The target is a HEAT repeat domain-containing protein from Candidatus Melainabacteria bacterium.

Target sequence: MLNQKDEEIRKKISIELCENLVYRLNPLQKKETKIGALIAIKNLIKESKINDPILENCLIDAIIDNDVEIRLLIHQIIKEIANPHIIELLKIKLNNDETNDSVKKEIEELLHSF

Starting antibody Fv, numbered sequentially along each chain: VH: EVQLQQSGPELVKPGASVKMSCKASGYIFTVSTMHWVKQKPGQGLEWIGYILALYDYTKYNEKFKGKATLTSDKSSSTAYMELSSLTSEDSAVYYCARDRTFGYWGQGTLVTVSA VL: DIVMTQSPATLSVTPGDRVSLSCRASQSVENALHWYRQKSHESPRLLIKYISVLMSGIPSRFSGSGSGSDFTLSINSVEPEDVGVYYCQNGLNYPYTFGSGTKLEIK

This is the structural model for those sequences.
């Protein structure tokens, strides 16, 4: 009984973390806010083993940030995860027409690093 | 490429229910939110809610609680919306849209409620 | 619920005109303000996200500006293909809400 309640809480937390990350990474946010949010997520992944497919999708959606330093920090977090689901998400992003050529090249290099 | 293919138009009687579909392709269906939007003829847009298929998690606009029910089938990458207790106020085009910024839309499903 | 108010309701213009469409939120939506265009018998299309970020494939004559609760969509030289209804959207808090729309017509 508590396990089912704990599982429901974990799912809601993953959804809320993704929504908070999207808010803190929006294109008009200050760079330091973005960095702080990404470091917090990186620590949660490493320390708590929070490796949820919802959060992985949110990270991949942010990989097209205009700031190269933000993109590279996301690459570091992706390498910490390095599972088949996030690799599939990267391949989908690579084929997206909205992804500019320099970001596509970065994703190709990231994919080769696995 | 992302594609959202919606089911065809529905002509239904007052008091009945209707269930429409939105089949997704070109992305991982289960980890993105699928949203539904209502547009009455000649009118604006109303957000109904979303489903996150991985967890069957739903969030509704309070206005549509009890009217709309959102479900999904992960194996077919298909989202569904059922409208219950139909009245003339439910006659509208209903769109599905992928993700919170609504970058991808289905073609719409016309529902006409007529005696 | 955040009420999105758009003005004017209808805007009739000549090709080449510069136009501005207004959107005001009843409370701050911060920068989570998105713009859509809906052509007759079509689905809405996202033009601009987060106030000013132009979507791929949208002509550079479109721009967005504003902050907090007051926003503007500008078209610096209207073309006949720009005819349609333009909606702004609160993307900050649930429920997401849309403005009533501005219909852009060619005289």
């Amino acid at each position: 009984m508590l396990n089912q309640k704990d599982e429901e809480i974990r799912k809601k937390i993953s959804i809320e973390l993704c929504e908070n990350l999207v808010y803190r990474l929006n294109p008009l946010q200050k760079k330091e806010t973005k960095i702080g949010a990404l470091i917090a997520i990186k620590n949660l992944i490493k320390e708590s083993k929070i490796n949820d497919p919802i959060l992985e999708n949110c990270l991949i959606d942010a990989i097209i940030d205009n700031d190269v330093e933000i993109r590279l920090l996301i690459h570091q977090i992706i390498k910490e995860i390095a599972n088949p689901h996030i690799i599939e998400l990267l391949k989908i992003k690579l084929n997206n027409d909205e992804t500019n050529d320099s970001v596509k090249k970065e994703i190709e290099e990231l994919l080769h690093s696995f | 490429e992302v594609q959202l293919q919606q089911s065809g138009p529905e002509l239904v009687k007052p008091g009945a229910s209707v269930k429409m579909s939105c089949k997704a392709s070109g992305y991982i269906f289960t980890v993105s939110t699928m949203h539904w939007v209502k547009q009455k003829p000649g009118q604006g847009l109303e957000w109904i809610g979303y489903i996150l298929a991985l967890y069957d998690y739903t969030k509704y606009n309070e206005k549509f609680k009890g009217k709309a029910t959102l479900t999904s089938d992960k194996s077919s990458s298909t989202a569904y919306m059922e409208l219950s207790s139909l009245t003339s106020e439910d006659s509208a085009v209903y769109y599905c849209a992928r993700d919170r910024t609504f970058g991808y839309w289905g073609q719409g499903t016309l529902v006409t409620v007529s005696a | 619920d955040i009420v999105m108010t758009q003005s004017p309701a209808t805007l009739s213009v000549t090709p080449g005109d510069r136009v501005s469409l207004s959107c005001r939120a009843s409370q701050s939506v911060e920068n989570a303000l998105h713009w859509y265009r809906q052509k007759s018998h079509e689905s809405p299309r996202l033009l601009i996200k987060y106030i000013s970020v132009l979507m791929s494939g949208i002509p550079s004559r479109f721009s967005g500006s504003g902050s907090g609760s007051d926003f503007t969509l500008s078209i610096n030289s209207v073309e006949p293909e720009d005819v349609g209804v333009y909606y702004c959207q609160n993307g900050l808090n649930y429920p997401y809400t849309f403005g009533s729309g501005t219909k852009l017509e060619i005289k």

Every structure and binding effect here was predicted by computer, not measured in a laboratory.

## Variant 1: VH R100F

Against the starting design, our first running best, VH R100F was predicted to give a far poorer binder. Arg100, in CDR-H3, had rested against target Val22. Phenylalanine might have suited that nonpolar neighbor, but the variant found no reliable binding pose, so contacts could not explain the loss.

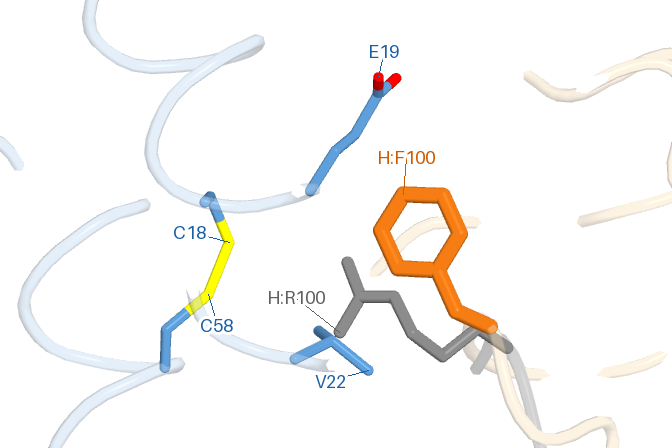
VH R100F near target Cys18, Glu19 and Val22, with the old side chain gray, the new one orange and the target's residues blue. Throughout, dashed lines are the polar contacts of just the one model drawn; the text follows the consensus of the predictions, so the two can differ.

## Variant 2: VH Y55R/R100Y

For VH Y55R/R100Y, the computed verdict was much weaker binding. Tyr55, in CDR-H2, had packed against target Lys11, Asp52 and Ile54 and hydrogen-bonded to Asp52. The docking became uncertain, and neither mutation could be blamed alone.

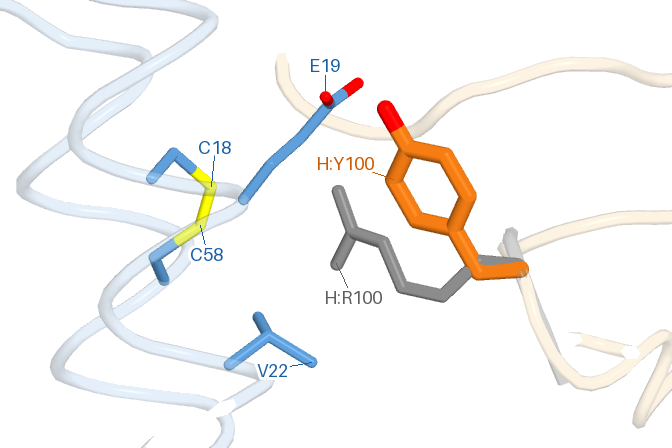
VH R100Y, laid onto the earlier pose, near target Cys18, Glu19 and Val22.

## Variant 3: VH Y55Q/VL S52R

Between the running best and VH Y55Q/VL S52R, the predictions strongly preferred the running best. Glutamine could still offer a hydrogen bond but lacked Tyr55's broad ring, while arginine added bulk where VL Ser52 had only grazed target Leu28. No dependable pose emerged.

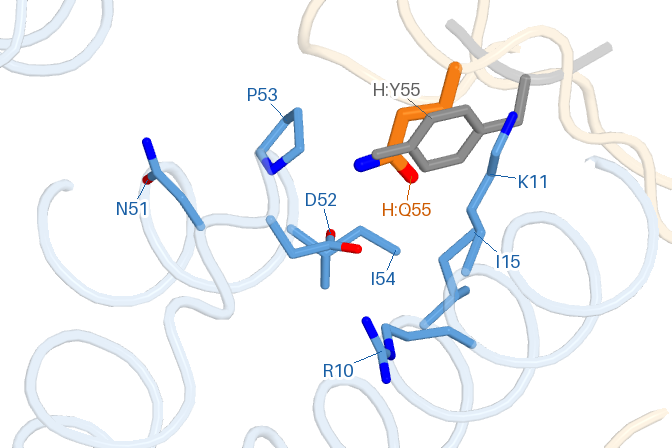
VH Y55Q near target Lys11, Asp52 and Ile54.

## Variant 4: VH Y50R/VL Y94K

After VH Y50R/VL Y94K, predicted affinity was far lower. VH Tyr50 had lightly touched target Ile15 and Glu19, and VL Tyr94, in CDR-L3, had hydrogen-bonded to Glu19. Placing two positive charges near that acid might sound attractive, yet no convincing complex formed.

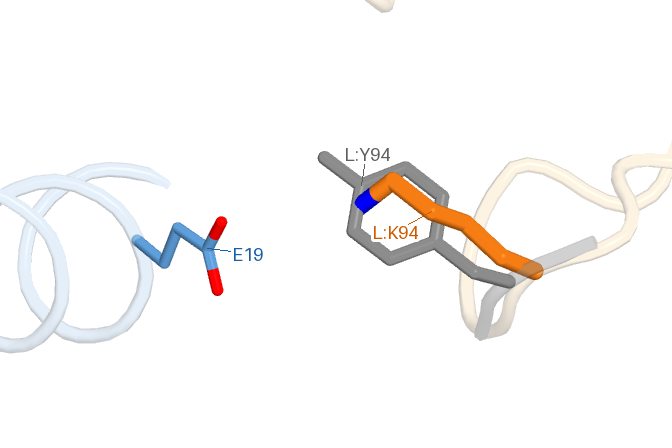
VL Y94K near target Glu19.

## Variant 5: VH I28L/Y50F

VH I28L/Y50F appeared highly unfavorable to modelled binding. Ile28, in CDR-H1, had nestled against target Glu88, Leu89 and Ile92. Merely moving a branch point and removing a hydroxyl left the pose uncertain, with no way to apportion the damage.

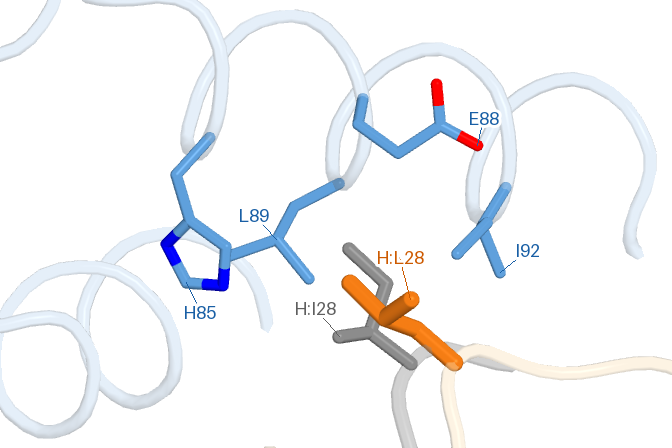
VH I28L near target His85, Glu88, Leu89 and Ile92.

## Variant 6: VH R100Y/VL E30D

As for VH R100Y/VL E30D, its predicted binding improved. VH Tyr100 kept the contact with target Val22 and added packing and a hydrogen bond to Glu19. The shorter VL Asp30, in CDR-L1, preserved both kinds of contact with target Tyr23. The new hold on Glu19 plausibly helped, though neither mutation was isolated. Both entered the running best.

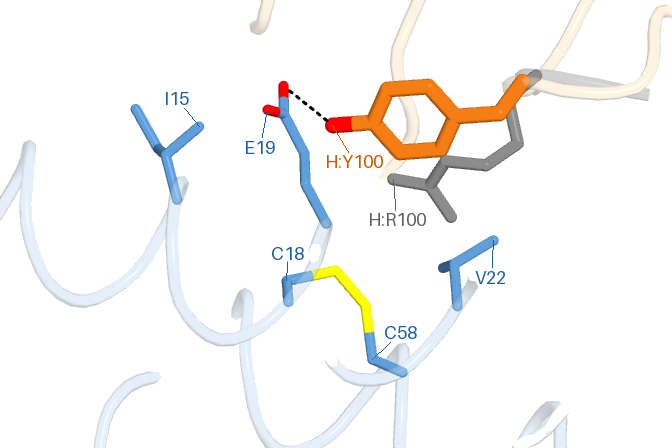
VH R100Y near target Cys18, Glu19 and Val22.

## Variant 7: VH S32G/L52K

Against this new running best, VH S32G/L52K was predicted to bind far worse. Ser32 had just brushed target Asn57, whereas Leu52 had lain against Ile15 and Ile54. A charge probably fitted that greasy patch badly, though glycine might also have loosened CDR-H1. The pose was too uncertain to tell.

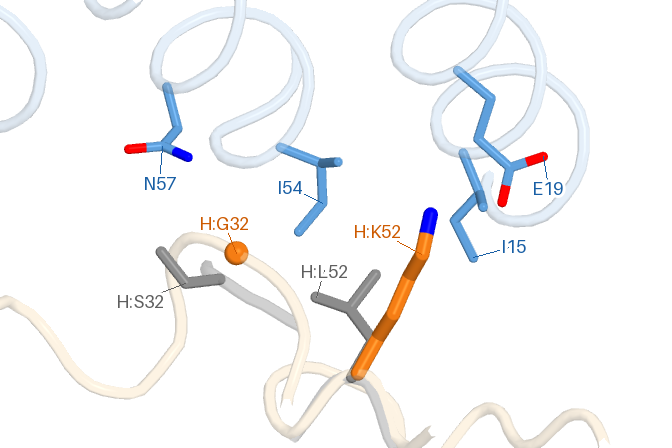
VH S32G/L52K, laid onto the earlier pose, near target Ile15, Ile54 and Asn57.

## Variant 8: VL A32V

For VL A32V, the computed verdict was stronger binding. Ala32, in CDR-L1, had made no consistent contact, but valine reached target Tyr23. Its extra methyl groups presumably filled space beside the aromatic ring, and the mutation was carried forward.

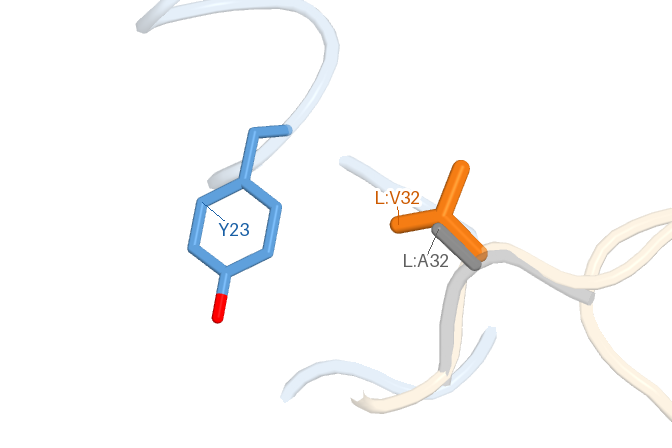
VL A32V beside target Tyr23.

## Variant 9: VH Y55L

Between the running best and VH Y55L, the running best was by far the better predicted binder. This time Tyr55 was replaced alone, and a credible pose again vanished. Hydrophobic bulk was apparently insufficient: the site seemed to need the flat ring, the hydroxyl that bonded to target Asp52, or both.

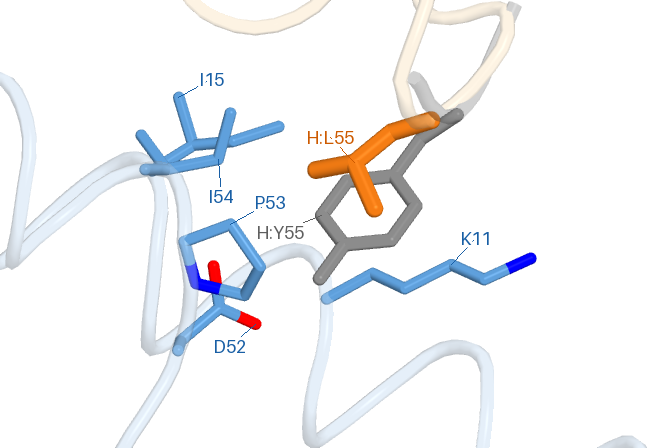
VH Y55L, laid onto the earlier pose, near target Lys11, Asp52 and Ile54.

## Variant 10: VH V31T/VL Y94Q

After VH V31T/VL Y94Q, expected affinity fell sharply. VH Thr31 kept the backbone hydrogen bond to target Asn57 and gained a bond to His85, but lost valine's packing on Ile54. VL Gln94 scarcely reached target Glu19, which tyrosine had both packed against and bonded to. New contacts elsewhere, including a salt bridge from VH Lys59 to Glu19, evidently did not compensate.

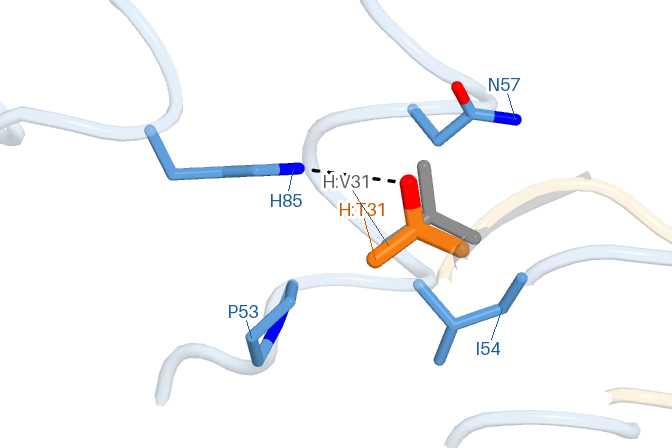
VH V31T near target Pro53, Ile54, Asn57 and His85.

## Variant 11: VH L54F/Y55S

VH L54F/Y55S looked very damaging to predicted binding. Leu54 had fitted against target Pro53 and Ile54. Phenylalanine enlarged that side chain, while serine kept a hydroxyl at position 55 without tyrosine's reach. No trustworthy pose remained, and losing Tyr55 might have been enough.

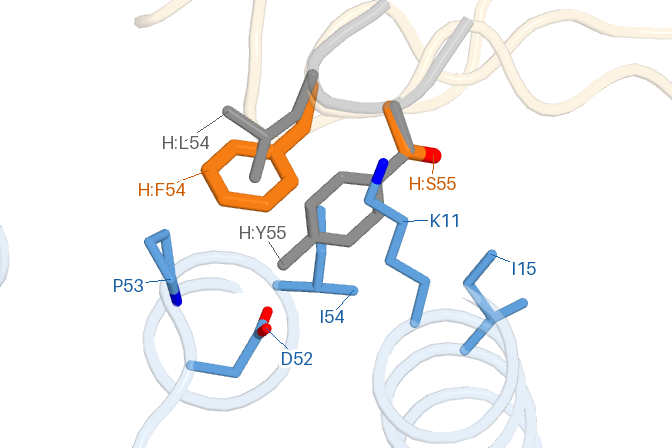
VH L54F/Y55S, laid onto the earlier pose, near target Lys11, Asp52, Pro53 and Ile54.

## Variant 12: VL Y94D

In the VL Y94D variant, modelled binding was severely impaired. Tyrosine's packing and hydrogen bond to target Glu19 disappeared, and aspartate made no lasting contact. It was probably too short, and its charge would oppose the glutamate's.

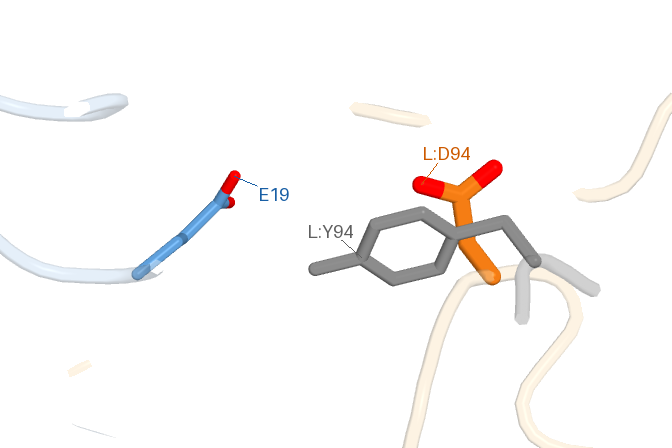
VL Y94D near target Glu19.

## Variant 13: VH V31A/Y57T

Against the running best, VH V31A/Y57T was predicted to make a much poorer binder. Val31 had packed against target Pro53, Ile54, Asn57 and His85, and Tyr57 against Ile15. Shrinking both likely removed too much complementary surface, although no firm pose was available to confirm it.

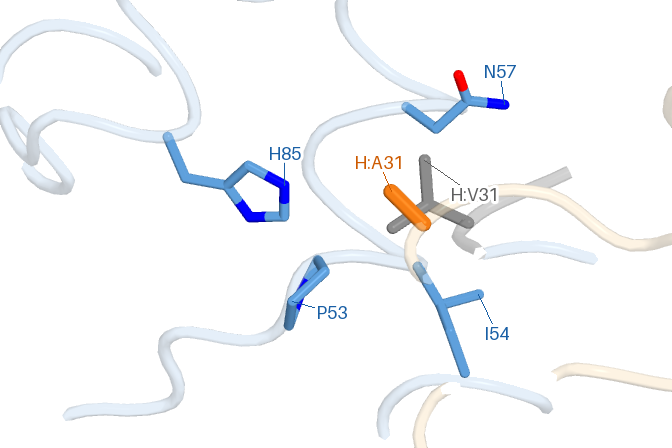
VH V31A near target Pro53, Ile54, Asn57 and His85.

## Variant 14: VH T33R/Y100F

For VH T33R/Y100F, the computed verdict was improved binding, and both mutations were kept. Thr33, in CDR-H1, had lacked a stable contact. Arginine packed against target Glu19, formed a salt bridge with it and hydrogen-bonded to the backbone of Ile15. Phe100 gave up tyrosine's bond to Glu19 but packed against Cys18, Glu19 and Val22.

Remember that Phe100 had fared badly in the starting design. Its value apparently depended on context, perhaps on Arg33 now satisfying the acid, though the VL mutations were also present.

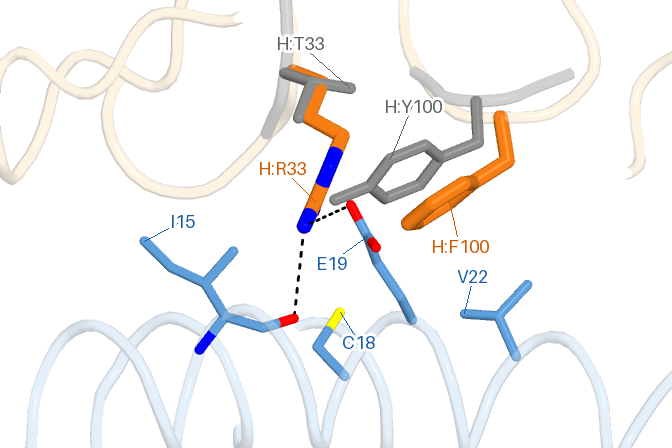
VH T33R/Y100F near target Ile15, Cys18, Glu19 and Val22.

## Variant 15: VL Y50S

Between the running best and VL Y50S, the predictions heavily favored the running best. Tyr50, in CDR-L2, had covered target loop residues Asn26, Pro27 and Leu28. Serine hydrogen-bonded to Asn26 but packed only against Pro27. Farther away, VL Tyr94 lost target Glu19 and VH Arg33 lost its bond to the Ile15 backbone, suggesting that the ring had steadied the wider interface.

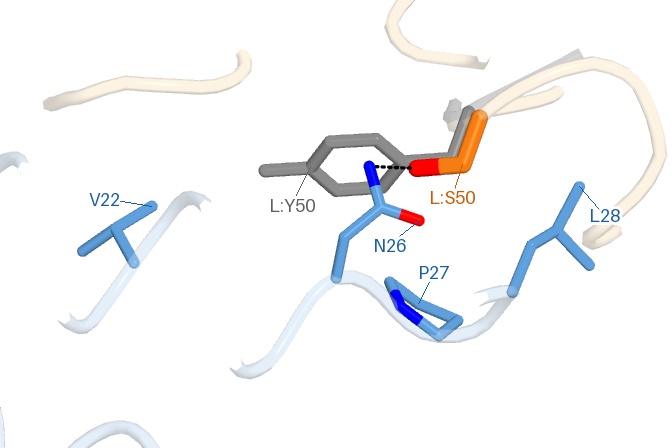
VL Y50S near target Asn26, Pro27 and Leu28.

## Variant 16: VH R33Y/VL V53M

After VH R33Y/VL V53M, predicted affinity was lower. VH Tyr33 packed against and hydrogen-bonded to target Glu19, but the salt bridge and the bond to the Ile15 backbone were gone. VL Met53 contacted target Pro27 just as valine had. Losing arginine was the likelier cause, though it was not tested alone.

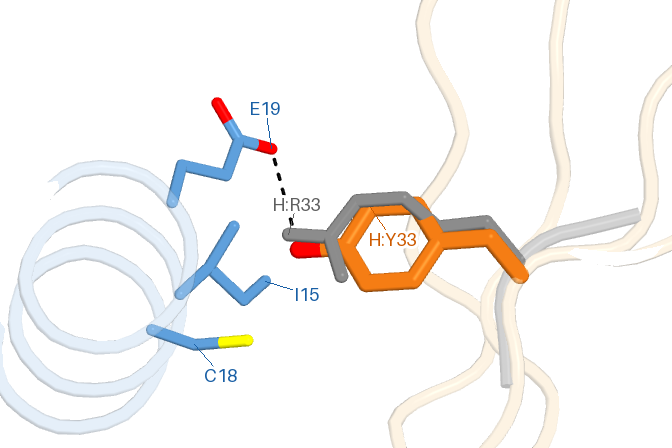
VH R33Y near target Ile15, Cys18 and Glu19.

## The design and its target

The overall best was variant 14, carrying VH T33R/R100F and VL E30D/A32V. It was predicted to bind far better than the start, with a confidently modelled interface.

Final sequence: VH: EVQLQQSGPELVKPGASVKMSCKASGYIFTVSRMHWVKQKPGQGLEWIGYILALYDYTKYNEKFKGKATLTSDKSSSTAYMELSSLTSEDSAVYYCARDFTFGYWGQGTLVTVSA VL: DIVMTQSPATLSVTPGDRVSLSCRASQSVDNVLHWYRQKSHESPRLLIKYISVLMSGIPSRFSGSGSGSDFTLSINSVEPEDVGVYYCQNGLNYPYTFGSGTKLEIK

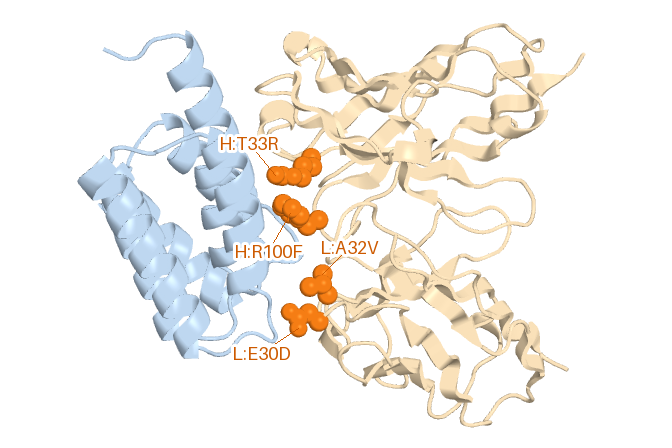
The final complex, with the target pale blue, the binder pale orange and the side chains that differ from the start as orange spheres.

So what did this target want? The predictions favored surrounding its Glu19 with arginine at VH 33 and hydrogen-bonding tyrosines at VH 50 and VL 94. Alongside these, an aromatic ring at VH 100 suited the helical surface around target Val22.

They also favored close packing: VH Val31, Leu52, Leu54 and Tyr57 across the patch formed by target Ile15, Pro53 and Ile54, and VH Ile28 against Leu89 and Ile92, although these binder residues were only changed in paired mutations. Single mutations gave clearer support to VH Tyr55 at target Asp52, VL Tyr50 over the Asn26 to Leu28 loop, and a small branched valine at VL 32 against Tyr23, which VL Asp30 also hydrogen-bonded to.

The predictions argued against replacing VH Tyr55, VL Tyr50 or VL Tyr94 with nonaromatic side chains, placing an acid near target Glu19, and trading packing for an extra hydrogen bond. Positive charge near Glu19 was not enough by itself: it appeared in an improved design only at VH 33.